The target is the bacterial septation protein SpoVG: MQIRVKIHKVFQNTGAMKAVASVTVDEAFAIHGVKLIETNAGRFASMPNEIRKDKDGNEVHRDVCHPVSSSARKEFEDALFAAYDEVVAVKAE

The starting nanobody, numbered sequentially along its chain: EVQLVESGGGLVQAGDSLRLSCTASGRTVSNYFVAWFRQAPGKEREFVSVIHGRFGATDYADSVRGRFSISADSAKNTVYLQMNSLKPEDTAVYYCAVDLDNNNYEYISDEEYKHWGQGTQVTVSS

This is the structural model for those sequences.
């Protein structure tokens, strides 16, 4: 799977959202609204999603798209993390 | 449907501080970017600051960075803009806005926001 990442914004705050990115897969699909989230448990990609209400009125997140295997998710996330780390390193002194 | 109400504007002197509030009703806004924009007379509306309440992400226009601080109280469905070291060029109507598209990353563009408050006037005299 060929992955290209464009970091649109880097947040330099104490919150969990570290970046917003677009990811191009196999030079064929662009996925917008991908977010890099970092918590005490680690980093992950938050996919573009819809917020819907379940039958009890509670808000739930439904991914518009997602990697469909653990290996695909790892490739996707490794590319996102590498792009973020590169951008942050360039902005550092 | 979401409704946004700004408050806290007023007339102050250069160097003073003000805190604006934006209270949302009808829908919880913590899962979305909530932004402040401002518009001075005869000028285009410009981005001031943004927050994502759930993830705590914030950003600021260069003209206010270091002087303004955005925060949220998700329990009150309210976003605050703390404005310190105010200058005459900060004089404007301040609007809060929300885009209920959870995938929007163009948060500095006012065209992305479909829900706006009425605005609150901030006037900074020298």

All structures and binding effects described here were predicted by computation, and none was measured in the laboratory.

## Mutant 1

Against the starting design, R54Y with Y107N was predicted to bind more weakly. R54 in CDR2 had hydrogen-bonded to target H61, and Y107 in CDR3 had rested on target K9 and F11. The mutant could not be placed reliably. A small amide is probably a poor substitute for that ring, but either replacement could have been responsible.

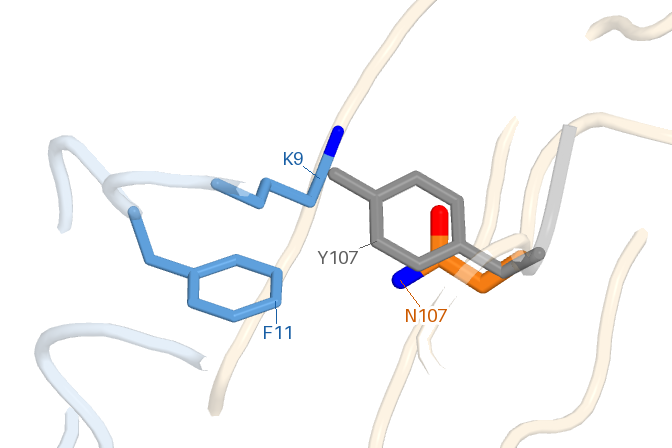
Y107N near target K9 and F11, with the old side chain gray, the new one orange and target residues blue. Only one of the repeated predictions is pictured each time, with dashes for its possible hydrogen bonds; some don't hold up in repeat predictions, and the text doesn't count them.

## Mutant 2

The binder with F33Q was expected to bind less tightly than the starting design. In CDR1, F33 had packed against target F11 and M17, and with glutamine no dependable binding mode emerged. This nonpolar patch presumably suited a ring better than a polar amide.

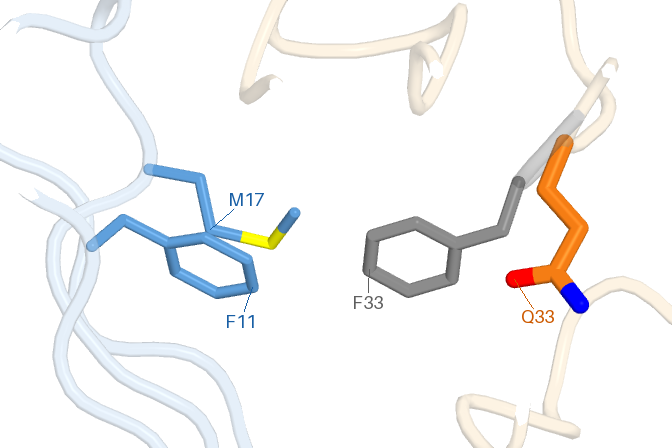
F33Q near target F11 and M17.

## Mutant 3

Modelling T28S suggested essentially unchanged binding. Threonine and serine alike only grazed target E59, so the missing methyl group apparently mattered little in this pose. The starting sequence remained the working design.

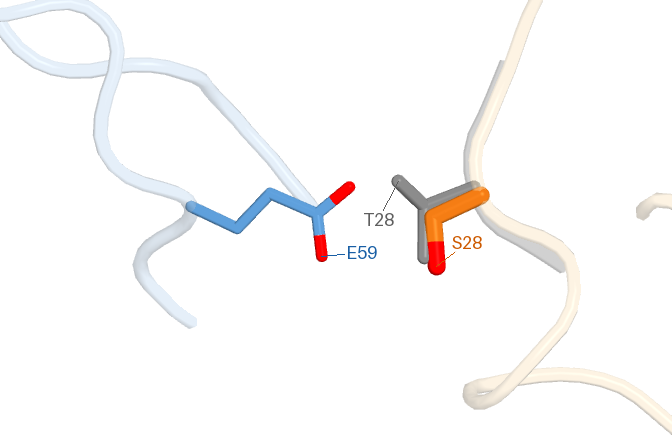
T28S near target E59.

## Mutant 4

The next mutant combined F55W and Y107F, and the computed verdict was stabilizing for binding. In CDR2, W55 kept the main-chain hydrogen bonds to target A16 and M17 and the packing on M17 and I37, and now also leaned on A16. F107 covered target K9 and F11 as tyrosine had, suggesting the hydroxyl was dispensable. The larger indole may have helped, though neither replacement was tested alone. Both entered the working design.

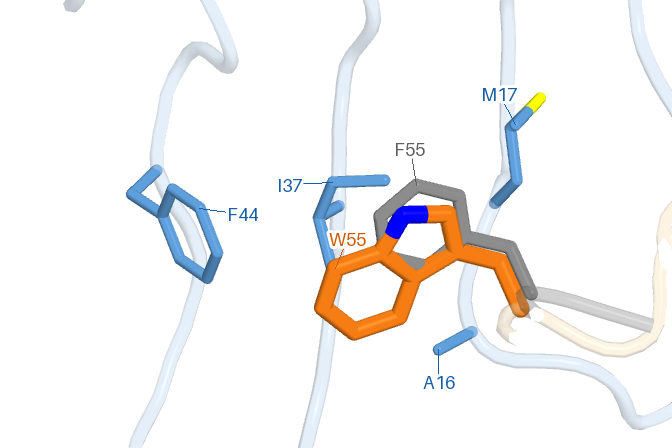
F55W near target A16, M17, I37 and F44.

## Mutant 5

With G56S applied, predicted binding was enhanced. Glycine had merely brushed target loop residues N13 and G15, whereas serine made a backbone hydrogen bond to N13, and binder T58 lost its own. Over in CDR1, the G26 backbone gained a bond to target K53, and T28 bonded to target E59 through both backbone and side chain. Serine may have restrained CDR2 and subtly reseated the binder. It was carried forward.

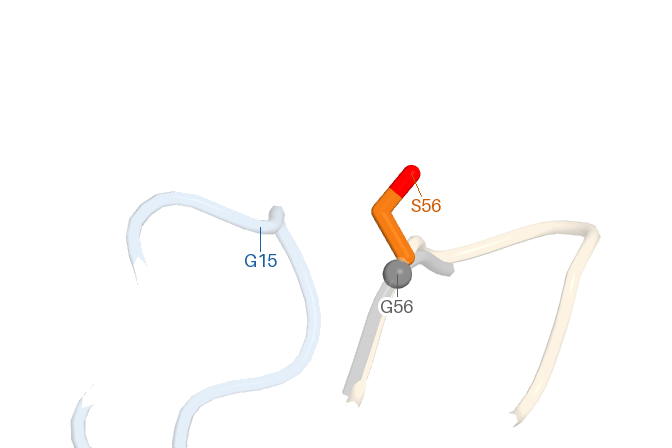
G56S near target G15.

## Mutant 6

Compared with the working design, Y32M, D59S, N103Q and F107L together gave far weaker predicted binding. M32 lost tyrosine's contacts with target I51 and E59, and S59 reduced a salt bridge with target K9 to a hydrogen bond. Q103 left target P48 and N49, only skimming H32 and G33, while L107 kept target F11 but lost K9. Binder W55 also lost its main-chain bond to M17. New contacts elsewhere evidently did not compensate.

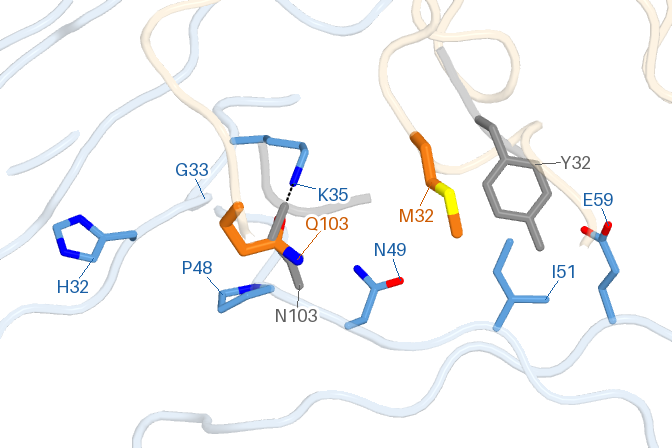
N103Q and Y32M near target H32, P48, N49, I51 and E59.

## Mutant 7

A binder carrying F33V, W55F, S56G and Y105F was expected to bind far less tightly than the working design, and its orientation was uncertain. Two replacements undid earlier changes. Valine shortened the side chain facing target F11 and M17, and Y105, which had lain on target H8 and V20, lost its hydroxyl. Their separate costs could not be resolved.

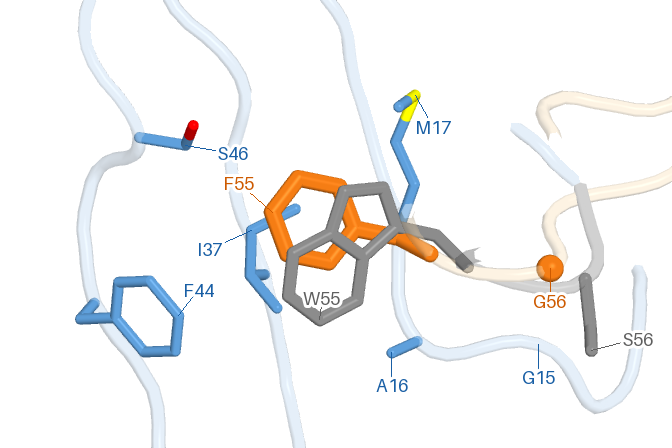
W55F and S56G near target G15, A16, M17 and I37.

## Mutant 8

Calculations on R27G, T28A, F33L and N103G suggested much poorer binding, with no trustworthy model of the complex. R27 had been marginal, but alanine removed the hydroxyl bonding to target E59, and leucine replaced the ring on target F11 and M17. Glycine removed the side chain at target P48 and N49. Two new glycines may also have loosened the loops.

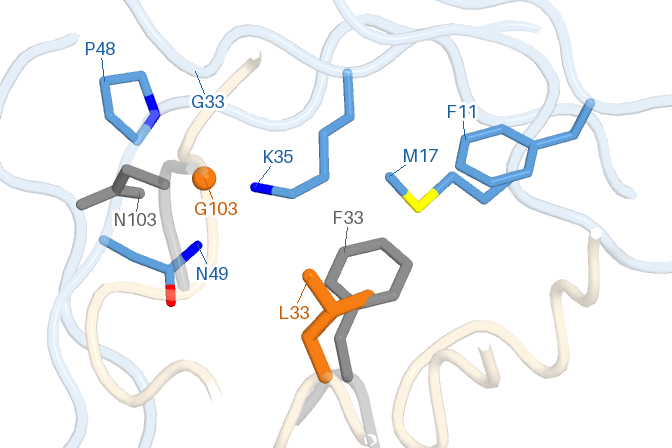
N103G and F33L near target F11, M17, P48 and N49.

## Mutant 9

For N31T alone, the computed verdict was strongly destabilizing for binding. Asparagine had packed on target I51 and hydrogen-bonded to E59. Threonine kept I51 and added H61, but lost that bond. Binder Y32 and the T28 backbone also let go of E59, and G26 of target K53. The shorter, branched side chain seemed to unsettle CDR1's polar network.

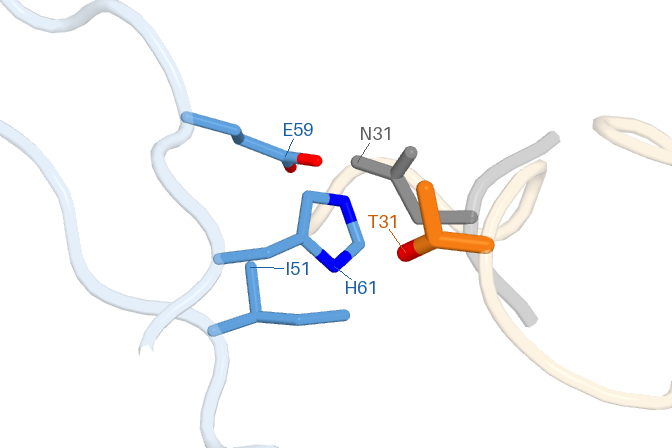
N31T near target I51, E59 and H61.

## Mutant 10

With G26K and F33L applied, predicted binding was greatly reduced. K26 preserved the backbone bond to target K53, whereas L33 made no lasting contact with target F11 or M17. Binder W55 and S56 also lost backbone bonds to M17 and N13, respectively. Leucine was the likelier cause, suggesting that hydrophobicity without the ring's reach was insufficient.

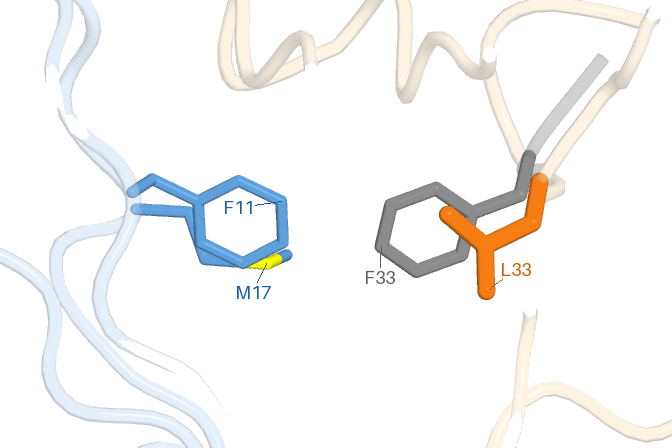
F33L near target F11 and M17.

## Mutant 11

Relative to the working design, Y32N, H52N, W55L and S56T were predicted to bind far more weakly. Three rings disappeared: Y32 from target I51 and E59, H52 from M17, and W55 from M17 and I37. Threonine added a branch beside target N13. Lost packing was a plausible explanation, but the pose was too uncertain to confirm it.

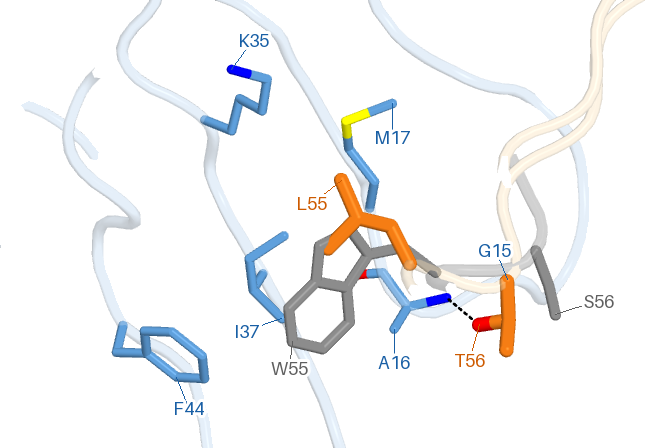
W55L and S56T near target A16, M17 and I37.

## Mutant 12

The binder with T28S was now expected to bind far less tightly than the working design. The same replacement had been neutral in mutant 3, but T28 had since formed hydrogen bonds to target E59, which serine barely reached. The bonds from binder G26 to K53 and Y32 to E59 also vanished. Threonine's branch probably mattered once CDR1 was engaged there.

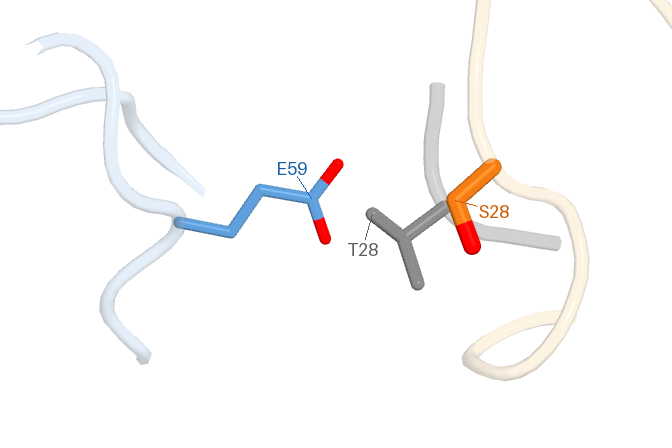
T28S near target E59.

## Mutant 13

Modelling G26W, N31H, R54H and S56T suggested poorer binding. W26 lost the backbone bond to target K53, and the shorter H54 no longer held target H61. T56 traded its bond to target N13 for packing on G15. H31 kept target I51 and E59 and added H61, although binder Y32 lost E59. The forfeited hydrogen bonds apparently outweighed the added packing.

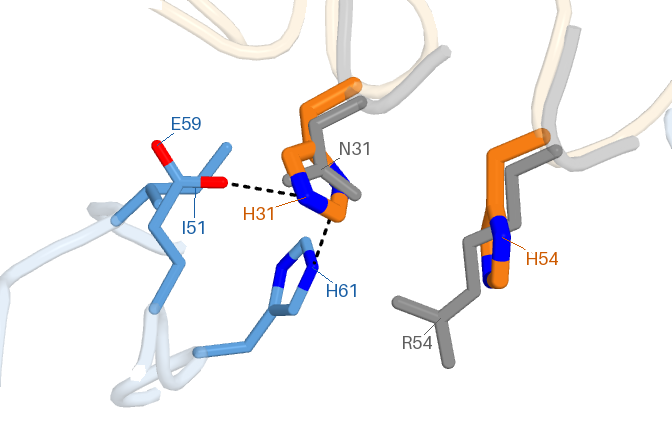
N31H and R54H near target I51, E59 and H61.

## Mutant 14

For F33L, S56N, A57Y and T58E, the computed verdict was heavily destabilizing, and no convincing complex formed. Besides removing the F33 ring, this put a bulky tyrosine where A57 had fitted against target F11 and M17. It also enlarged both residues that had hydrogen-bonded to target N13. Crowding may have compounded the lost packing.

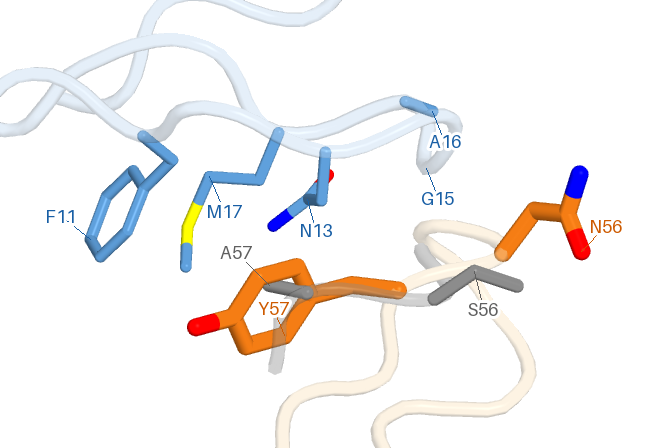
A57Y and S56N near target F11, N13 and M17.

## Mutant 15

With D59T applied, predicted binding fell sharply, and the binder's position became uncertain. Its D59 had packed against target K9 and formed a salt bridge that neutral threonine cannot make. Together with D59S in mutant 6, this single replacement argued for a negative charge here.

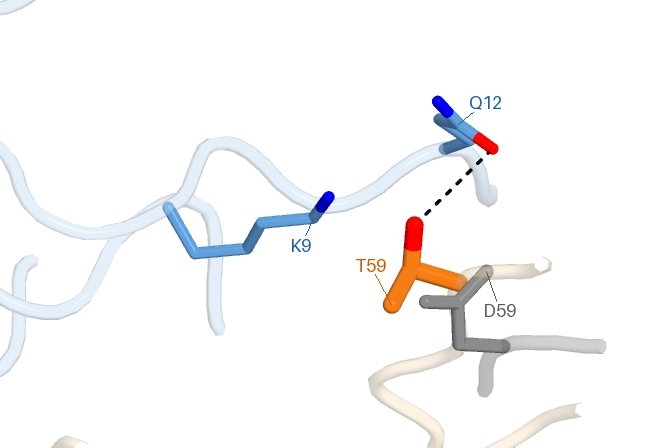
D59T near target K9 and Q12.

## Mutant 16

Against the working design, D99L, N102T, N104D and E106D were predicted to bind more strongly. All lay in CDR3, and positions 99 and 106 made no persistent contact before or after. T102 gave up asparagine's contacts with target K35, N49 and I51 and only grazed H32, while D104 gained a backbone bond to target H8. Binder N103 now made backbone bonds to target H8, S22 and H32.

In CDR1, T28 took up packing on target I51 as Y32 lost it, N31 bonded to N49, and the backbone bonds to K53 and E59 disappeared. CDR3 seemed to have settled differently against the target's strands, though no single replacement could be credited. All four were kept.

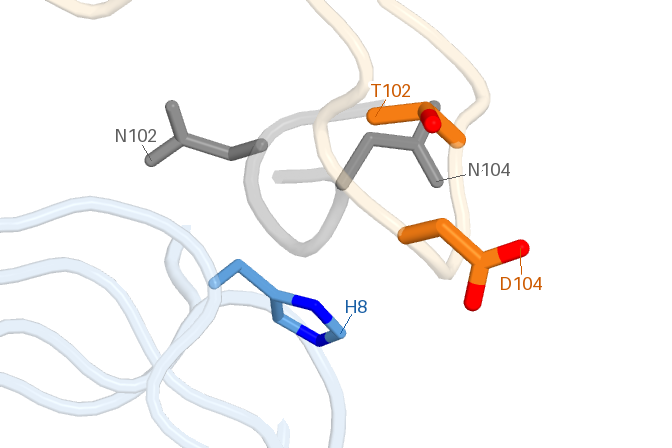
N102T and N104D near target H8, with the old binder laid onto the new pose.

## What the predictions favor

Mutant 16 was best overall, with a confidently modelled interface and far better predicted binding than the start. It carried F55W, G56S, D99L, N102T, N104D, E106D and Y107F.

Its sequence: EVQLVESGGGLVQAGDSLRLSCTASGRTVSNYFVAWFRQAPGKEREFVSVIHGRWSATDYADSVRGRFSISADSAKNTVYLQMNSLKPEDTAVYYCAVLLDTNDYDFISDEEYKHWGQGTQVTVSS

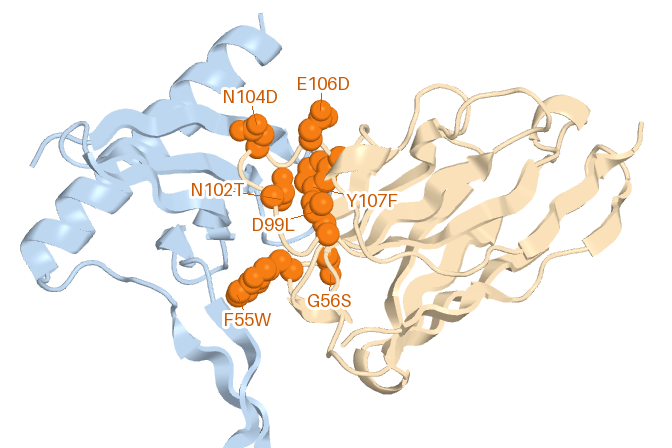
The final complex, with the target pale blue, the binder pale orange and side chains differing from the start as orange spheres.

The predictions favored aromatic cover for the target's nonpolar surface: binder F33 on F11 and M17, W55 on M17 and I37, Y105 on H8 and V20, and F107 on K9, F11 and V20. Binder H52 and a small A57 completed the packing around M17.

Around that core, they favored an acidic binder D59 opposite target K9, a long R54 reaching H61, and T28 and N31 combining hydrogen bonds with packing near I51. Serine was preferred to glycine at binder position 56, although T58 held target N13 in the final model. The CDR3 backbone at positions 103 and 104 anchored on target H8.

The models argued against replacing the F33 ring, neutralizing binder D59, putting threonine at 31 or, once CDR1 was engaged, trimming T28 to serine. Shrinking the other rings or crowding positions 56 to 58 also looked unfavorable, though that evidence came only from combined replacements.